Designing a minibinder against serine acetyltransferase

The surface we are covering is a mostly helical patch on serine acetyltransferase from Bacillota, where hydrophobic side chains and tyrosines lie among lysines and arginines. Our binder is a 64-residue miniprotein that lays two helices across it. Every structure and every change in binding here is computed, and nothing is measured.

Here is the target: MSIQSKEDLLYYLEQDRIALKRPAGFVLQKDNIWKFEILLRKAEYYCNCMPGKLKKISSIYKRRLYRLVAKCGGFSIPINCFGPGLSIAHCGAIVVNDTARIGKNCRIHEGVTIGATGKNGQAAIIGDNCFLATGAKVIGAVHLGNDIAVSANAVVTKSFSEDKITLGRVPAKKISNHSSRDFLADGLFEN

And here is the starting binder: DKKKFYERFLEVVDDLGVKDEEDLDLLSRILDLFKPKGISVEEAMELLEKAREEIREKRKKKKK

Co-folded model of the target and the binder:
């Protein structure tokens, strides 16, 4: 669920690379999305794995993330919200509340909000292999199953525990039995 | 051993008050060479102290 070791860091970085379909051992100079995900995972590692005051080392990576936010179009993505294999599709505003927990292999587009309600509200718990299309909103302490596609501009305000479905509309409802799978990188599901 | 490096790293960051993206990149690259690439603690400390001095000298020149 979160990075708890150096081995986890390496695994998360490799899965993120595969999810983004980026080449091994090489980071293009202007690849701001991949750079953002690398810095995000390193911030998670130092925050989660260093004892006491040494957690402050994560601030180096958090400062670099902050400066990269503008180049990415407004990524407001806290540490420890996403499992390995995160695929941020495009630059643009993405807003995620720090209580949100999303499983592995999530592909997320710009314009998405994963938000809490109220002063003390919690954000969603979202399963594995989910796809969040452009402008989708997932609001409140709801639970989403695995392999769910959330259609563009859909507004999810209740739980959907059924796997391998598509949600759409405002308020969102199940609109098909089509899973998220076709939106995800094949390398994440390979032997 | 490793704890001693991380403690010194944090001291350097706090002492310098690093804000410049170039300096943040340099310091994070030293961390990246130490972990996960695995240069020795001794090598990491040497690079850290060299980086501290370079950043300090650069700042003195900018003030003039």
């Amino acid at each position: 669920m979160s990075i708890q070791s150096k081995e986890d860091l390496l695994y998360y970085l490799e899965q993120d690379r595969i999810a983004l379909k980026r080449p091994a051992g090489f980071v293009l100079q202007k690849d701001n999305i991949w750079k953002f995900e690398i810095l995000l995972r390193k911030a998670e590692y130092y925050c989660n794995c260093m004892p006491g005051k040494l957690k402050k080392i994560s601030s180096i990576y958090k400062r670099r993330l902050y400066r990269l936010v503008a180049k990415c179009g407004g990524f407001s993505i806290p540490i420890n919200c996403f499992g390995p294999g995160l695929s941020i599709a495009h630059c643009g505003a993405i807003v995620v509340n720090d209580t949100a927990r999303i499983g592995k292999n999530c592909r997320i587009h710009e314009g998405v909000t994963i938000g809490a309600t109220g002063k003390n509200g919690q954000a969603a718990i979202i399963g594995d292999n989910c796809f969040l299309a452009t402008g989708a909103k997932v609001i409140g302490a709801v639970h989403l199953g695995n392999d769910i596609a959330v259609s563009a501009n859909a507004v999810v305000t209740k739980s959907f525990s059924e796997d391998k479905i598509t949600l759409g509309r405002v308020p969102a409802k199940k609109i098909s039995n089509h899973s998220s799978r076709d939106f995800l990188a094949d390398g994440l599901f390979e032997n | 051993d490793k704890k001693k490096f991380y403690e010194r790293f944090l001291e350097v960051v706090d002492d310098l008050g690093v804000k410049d993206e170039e300096d943040l990149d340099l310091l994070s690259r030293i961390l990246d060479l130490f972990k996960p690439k695995g240069i020795s603690v001794e090598e990491a400390m040497e690079l850290l102290e060299k980086a501290r001095e370079e950043i300090r000298e650069k700042r003195k020149k900018k003030k003039k």

At the outset, the binder's first helix rests on the target's stretch from Met50 to Ile60. Its second helix shares Ile57 and Ile60 and extends to the target's Lys42, Tyr61 and Arg64. Each candidate mutates the running best, which begins as this design.

Candidate 1. What Val18 to Ala with Leu31 to Gly is predicted to do to binding is weaken it. The binder's loop residue Val18 hydrogen-bonds through its backbone to the target's Arg63, while Leu31, on the second helix, packs against the target's Ile57 and Tyr61. The model cannot place the mutant reliably. Glycine removes that packing surface and tends to loosen helices, making it the likelier culprit.

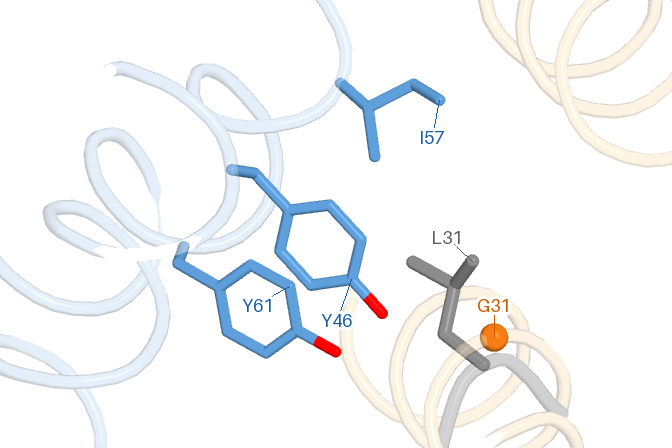
Leu31 to Gly near the target's Tyr46, Ile57 and Tyr61, with the old side chain gray, the new one orange and target residues blue, as in every close-up. Throughout, dashed lines are the polar contacts of just the one model drawn; the discussion ignores those that don't recur across predictions.

Candidate 2. The binder with Glu7 to Tyr and Leu10 to Glu is a weaker predicted hit than the running best. Both sit on the first helix, where Glu7 grazes the target's Leu54 and Leu10 lies against its Lys56. Glutamate beside lysine sounds attractive, yet no convincing complex emerges. Perhaps the leucine is valuable for covering the lysine's hydrocarbon stem.

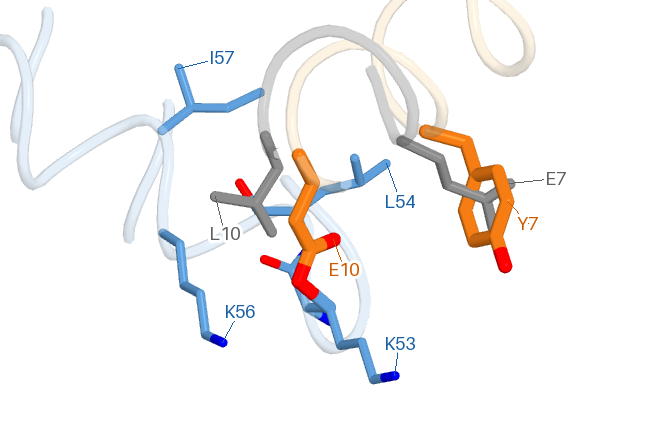
Leu10 to Glu and Glu7 to Tyr, with the target's Lys53, Leu54, Lys56 and Ile57.

Candidate 3. If the binder is given Glu21 to Thr and Asp25 to Glu, it is expected to bind the target worse. Both original acids, early in the second helix, form salt bridges with the target's Arg64. Threonine gives up a charge and glutamate moves the other outward, which may disturb that pairing, though the pose is too uncertain to tell.

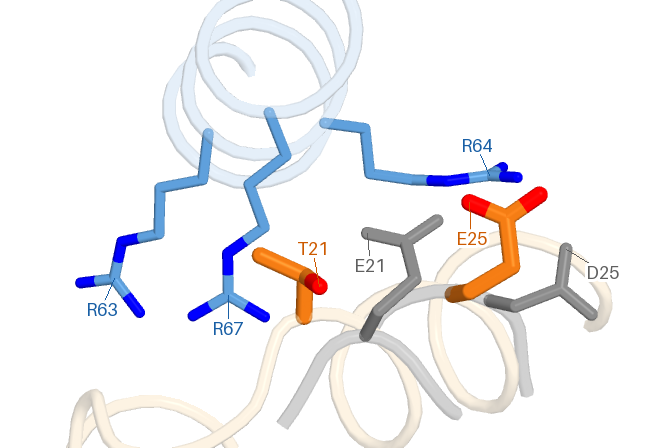
Glu21 to Thr and Asp25 to Glu beside the target's Arg63, Arg64 and Arg67.

Candidate 4. Glu21 to Pro, Leu24 to Tyr and Ser28 to Val together weaken predicted binding. All the original residues touch the target's Arg64. Leu24 also meets its Ile60 and Arg63, and Ser28 its Tyr61. Losing a salt bridge and a side-chain hydrogen bond while adding bulk could be costly, but without a dependable pose we cannot assign blame.

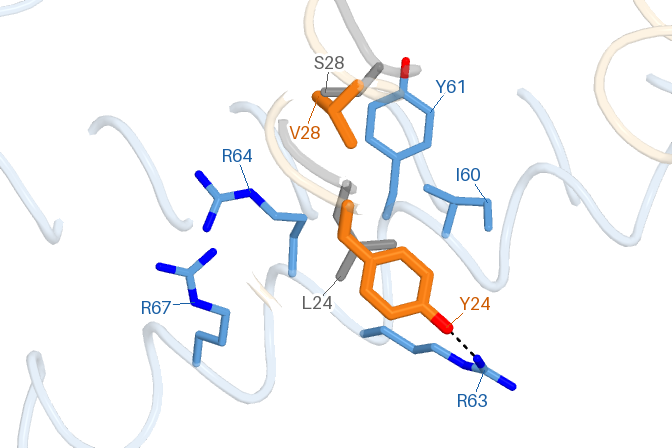
Leu24 to Tyr and Ser28 to Val among the target's Ile60, Tyr61, Arg63 and Arg64.

Candidate 5. With Lys19 to Asp, Glu21 to Gln and Asp32 to Met, we have a weaker predicted hit than the running best. The binder's Lys19 backbone bonds to the target's Arg67, Glu21 pairs with its Arg64, and Asp32 engages its Lys42 and Tyr61. The mutant's placement is unresolved. Plausibly, a new acid in the loop cannot replace those that are already well positioned.

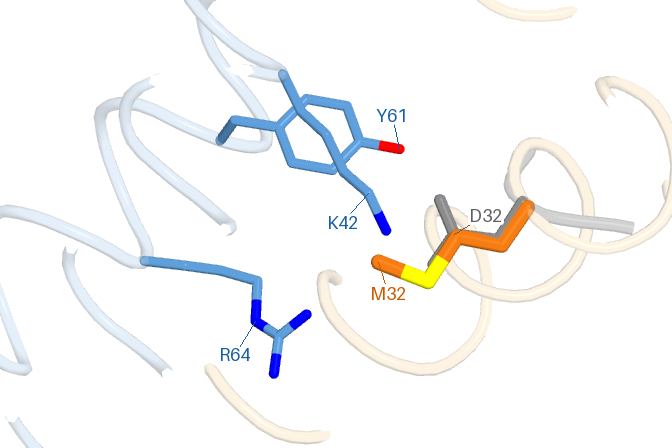
Asp32 to Met, shown with the target's Lys42, Tyr61 and Arg64.

Candidate 6. Give the binder Phe9 to Ile and Ser28 to Val, and it is predicted to bind far better. On the first helix, Phe9 touches the target's Ile57 and Ile60, whereas isoleucine keeps only Ile60. Valine trades serine's hydrogen bond to the target's Arg64 for packing, and stays against Tyr61. Elsewhere, the binder's Glu21, Leu31 and Lys35 pick up the target's Lys71, Ile60 and Tyr45, respectively. The helices may be seating better, although neither mutation can take sole credit. We carry both forward.

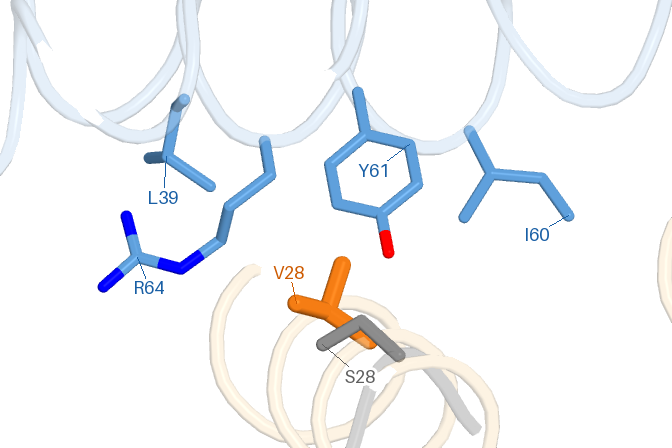
Ser28 to Val beside the target's Ile60, Tyr61 and Arg64.

Candidate 7. What Asp25 to Tyr with Asp32 to Tyr does in the model is weaken binding sharply. These aspartates pair with the target's Arg64 and Lys42, respectively, and no trustworthy pose remains once they go. Tyrosine is neutral and much larger, so it probably cannot stand in for a compact acid facing a positive charge.

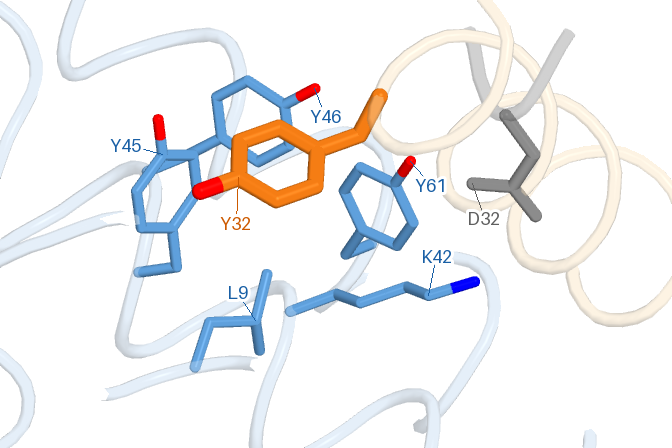
Asp32 to Tyr near the target's Lys42, Tyr45, Tyr46 and Tyr61.

Candidate 8. The binder with Leu10 to Lys, Val13 to Thr and Asp32 to Asn is a much weaker predicted hit. Leu10 covers the target's Lys56 and Ile57, Val13 covers its Ile60, and Asp32 bridges to its Lys42. The model finds no clear docking. The mutations make a hydrophobic face more polar, bring like charges together and neutralize an acid, and any of these could matter.

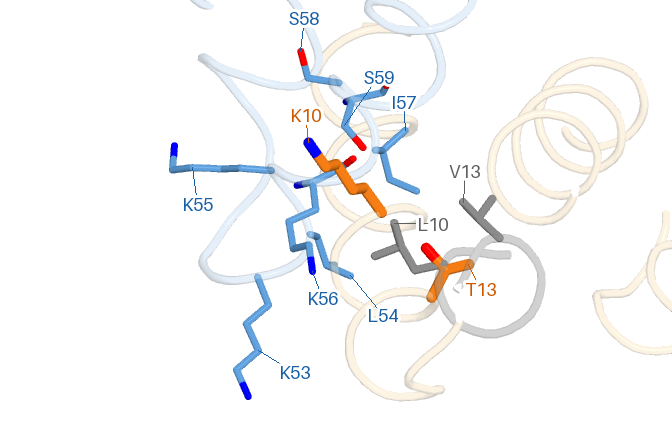
Leu10 to Lys and Val13 to Thr along the target's Leu54, Lys56 and Ile57.

Candidate 9. If the binder is given Glu7 to Asn, Asp14 to Glu and Leu27 to Lys, it is expected to bind far worse. Glu7 only brushes the target's Leu54, Leu27 only brushes its Ile60, and Asp14 has no lasting partner. Such slight contacts do not explain why the complex becomes uncertain. One possibility is that Leu27 supports the binder's own core.

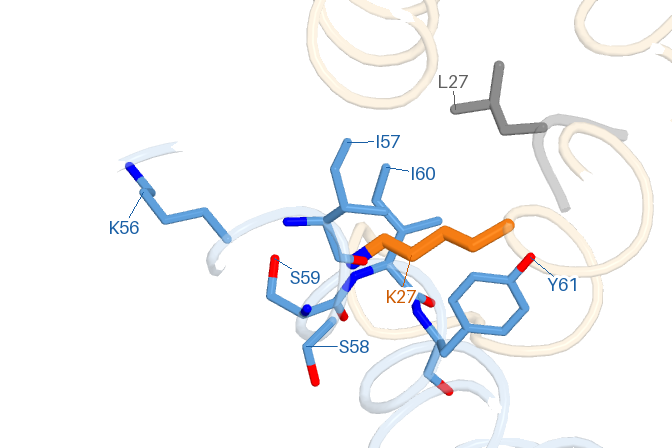
Leu27 to Lys near the target's Ile57, Ile60 and Tyr61.

Candidate 10. Leu10 to Trp with Asp25 to Arg weakens predicted binding greatly. Leucine fits against the target's Lys56 and Ile57, and aspartate pairs with its Arg64. We get no reliable picture of the replacements, but tryptophan may be too bulky, and arginine would turn an attraction into a repulsion.

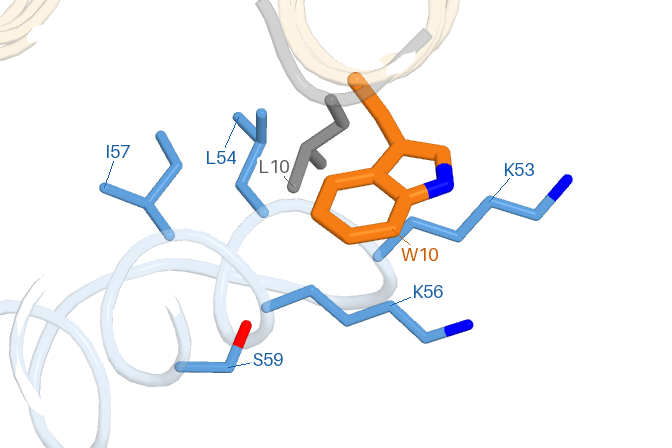
Leu10 to Trp beside the target's Lys53, Leu54, Lys56 and Ile57.

Candidate 11. With Tyr6 to Phe and Glu21 to Tyr, the predicted hit is far weaker than the running best. The binder's Tyr6, on the first helix, nestles among the target's Tyr46, Met50, Leu54 and Ile57. Glu21 bridges to the target's Arg64 and Lys71 and leans on Arg67. The mutant has no settled pose. Removing the charge from that basic cluster looks more disruptive than removing a hydroxyl from the ring.

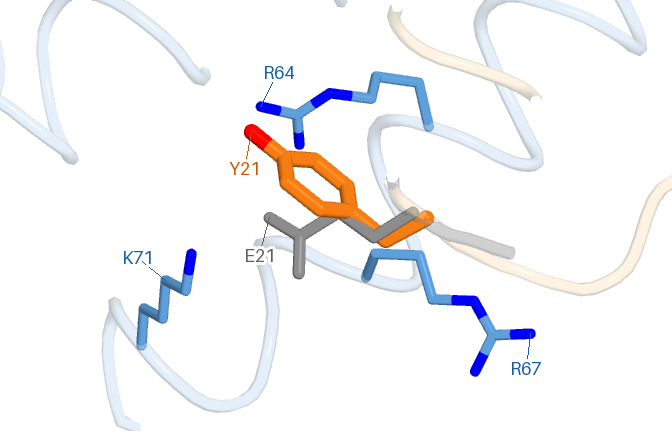
Glu21 to Tyr among the target's Arg64, Arg67 and Lys71.

Candidate 12. Give the binder Glu7 to Arg, Asp25 to Gln and Leu31 to Ala, and we expect much worse binding. Glu7 is peripheral, but Asp25 pairs with the target's Arg64, and Leu31 spans its Ile57, Ile60 and Tyr61. The model cannot seat this version with confidence. Glutamine lacks the charge, and alanine probably leaves a gap in the middle of the interface.

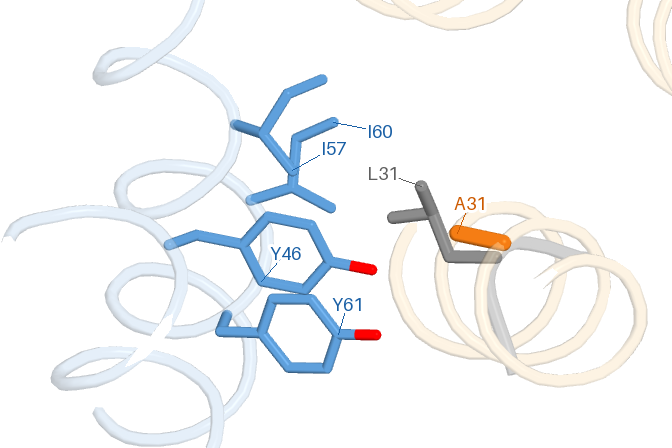
Leu31 to Ala facing the target's Tyr46, Ile57, Ile60 and Tyr61.

Candidate 13. What Val13 to Thr with Asp32 to Gly is predicted to do is weaken binding severely. Threonine resembles valine in shape but would offer a hydroxyl to the target's nonpolar Ile60. Glycine cannot keep aspartate's links to the target's Lys42 and Tyr61. The pose is again doubtful, and because both positions also change together in candidate 8, we cannot separate their effects.

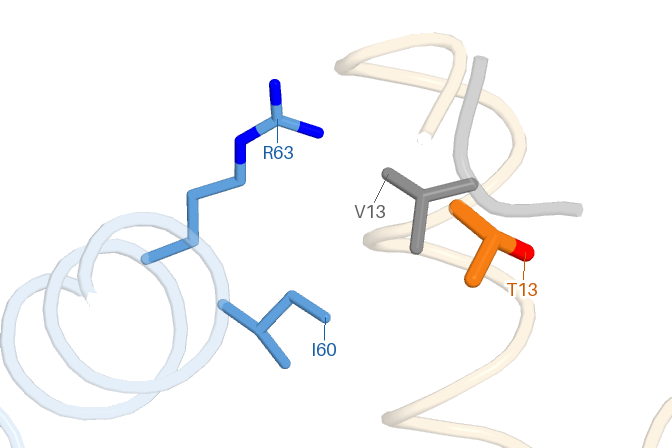
Val13 to Thr next to the target's Ile60 and Arg63.

Candidate 14. The binder with Lys35 to Ala is a stronger predicted hit than the running best. Late in the second helix, the lysine lies on the target's Tyr45 and Tyr46, while alanine only just reaches Tyr46. This lone mutation helps despite making less contact. Perhaps it removes a flexible positive side chain from an already basic surface, and alanine also suits a helix. We keep it.

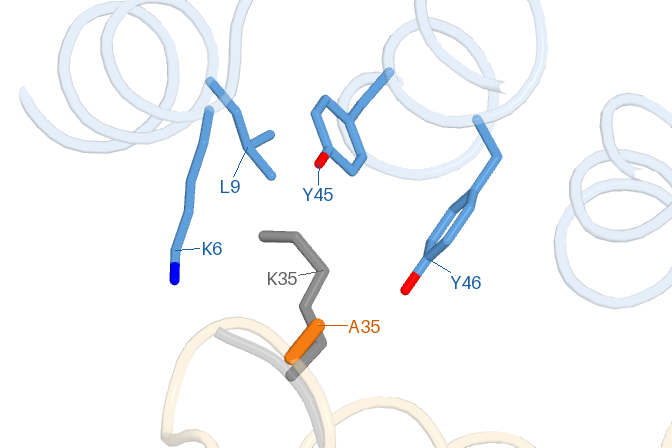
Lys35 to Ala near the target's Lys6, Leu9, Tyr45 and Tyr46.

Candidate 15. If the binder is given Tyr6 to Lys, Val13 to Trp and Leu31 to Tyr, it is expected to bind far worse. Together the original residues cover the target's hydrophobic center, including Leu54, Ile57, Ile60 and Tyr61. No credible arrangement is found for the mutant. A charge in place of the ring, plus larger side chains at the other positions, probably spoils the fit.

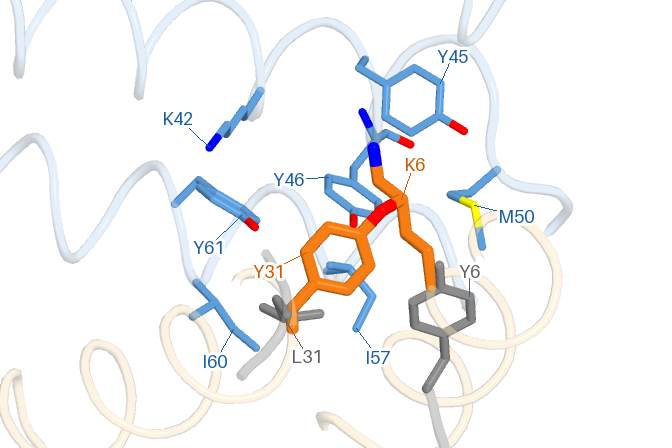
Tyr6 to Lys and Leu31 to Tyr, with the target's Tyr46, Met50, Ile57, Ile60 and Tyr61.

Candidate 16. Leu24 to Phe, Leu31 to Ile and Pro36 to Ile strengthen predicted binding. Position 24 shifts from the target's Arg63 and Arg64 to its Ile60 and Arg63. Position 31 keeps the target's Tyr61 but releases Ile57 and Ile60, and position 36 moves from the target's Lys6 to Lys42. On the first helix, the binder's Ile9 swaps the target's Ile60 for Ile57, and Leu10 gains Leu54. Better overall packing may outweigh the loss of the binder's Val18 hydrogen bond and its Glu21 salt bridge to Arg64. All three mutations go forward, their individual shares unknown.

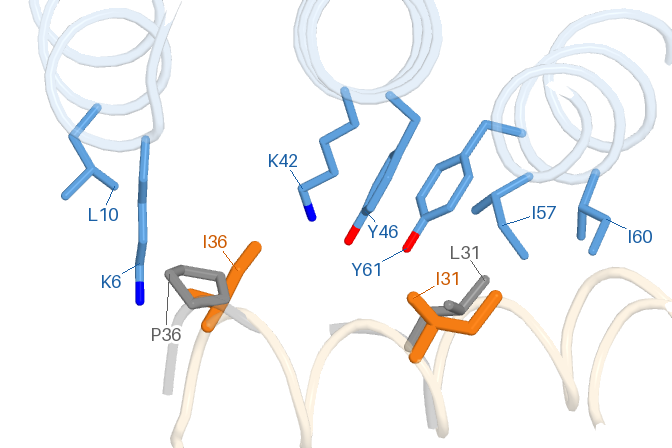
Leu31 to Ile and Pro36 to Ile, with the target's Lys6, Lys42, Ile57 and Tyr61.

Candidate 17. With Tyr6 to Phe and Val28 to Ser, we have a stronger predicted hit than the running best. Phenylalanine lets go of the target's Tyr46 but retains Met50, Leu54 and Ile57. Serine gives up valine's contact with the target's Ile60, stays against Tyr61, and hydrogen-bonds to Arg64 and, through its backbone, to Tyr61. The binder's Asp32 and Ala35 now engage the target's Tyr46, and Ile31 reaches Ile57, although Ala35 loses a backbone bond to the target's Lys6. We keep both mutations. In hindsight, valine is not essential at position 28, and Glu21 to Tyr becomes the stronger suspect in candidate 11.

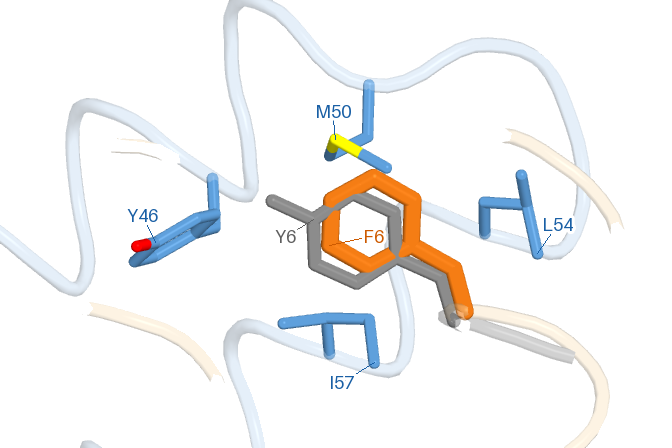
Tyr6 to Phe among the target's Tyr46, Met50, Leu54 and Ile57.

Candidate 18. Give the binder Asp25 to Glu, and it is predicted to bind about as before. Either acid packs against the target's Arg64 and forms a salt bridge with it, and the binder's Glu21 gains some packing there. The flexible arginine apparently accommodates both lengths, which points toward Glu21 to Thr as the problem in candidate 3. We stay with aspartate.

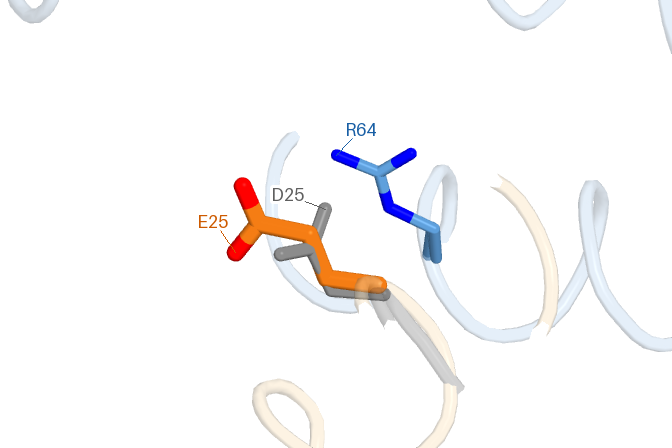
Asp25 to Glu beside the target's Arg64.

The best design overall is candidate 17, with a confidently modelled interface and far better predicted binding than the start. It carries Phe6, Ile9, Phe24, Ile31, Ala35 and Ile36, with position 28 back at serine.

Here is its sequence: DKKKFFERILEVVDDLGVKDEEDFDLLSRIIDLFAIKGISVEEAMELLEKAREEIREKRKKKKK

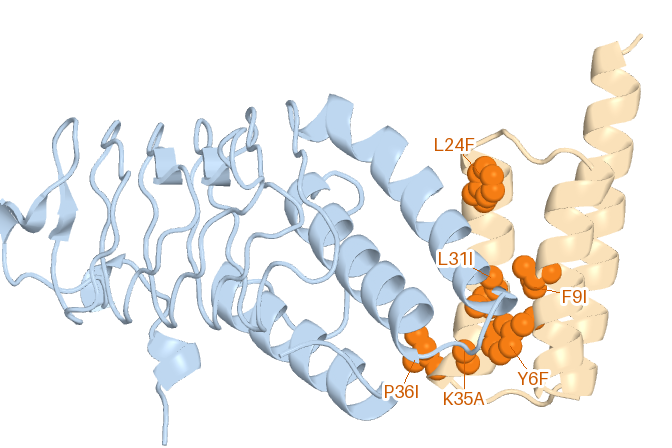
The whole final complex, with the target pale blue, the binder pale orange and side chains that differ from the start as orange spheres.

So what does this target want? The predictions favor a well-fitted hydrophobic face. The binder's Phe6, Ile9 and Leu10 cover the target's Met50, Leu54 and Ile57, Val13 and Phe24 cover its Ile60, and Ile31 meets its Tyr46, Ile57 and Tyr61.

Around that face, they favor acids opposite the target's positive charges: Glu21 and either acid at binder position 25 for Arg64, and Asp32 for Lys42 and the neighboring tyrosines. A small residue suits binder position 28, alanine beats lysine at 35, and Ile36 rests on the target's Leu9.

They disfavor designs that remove those acids, put polar or very bulky residues at binder positions 10 and 13, or shrink position 31 to alanine or glycine. These warnings come from combined mutations with uncertain poses, so they are stronger as a pattern than as rules about any single residue.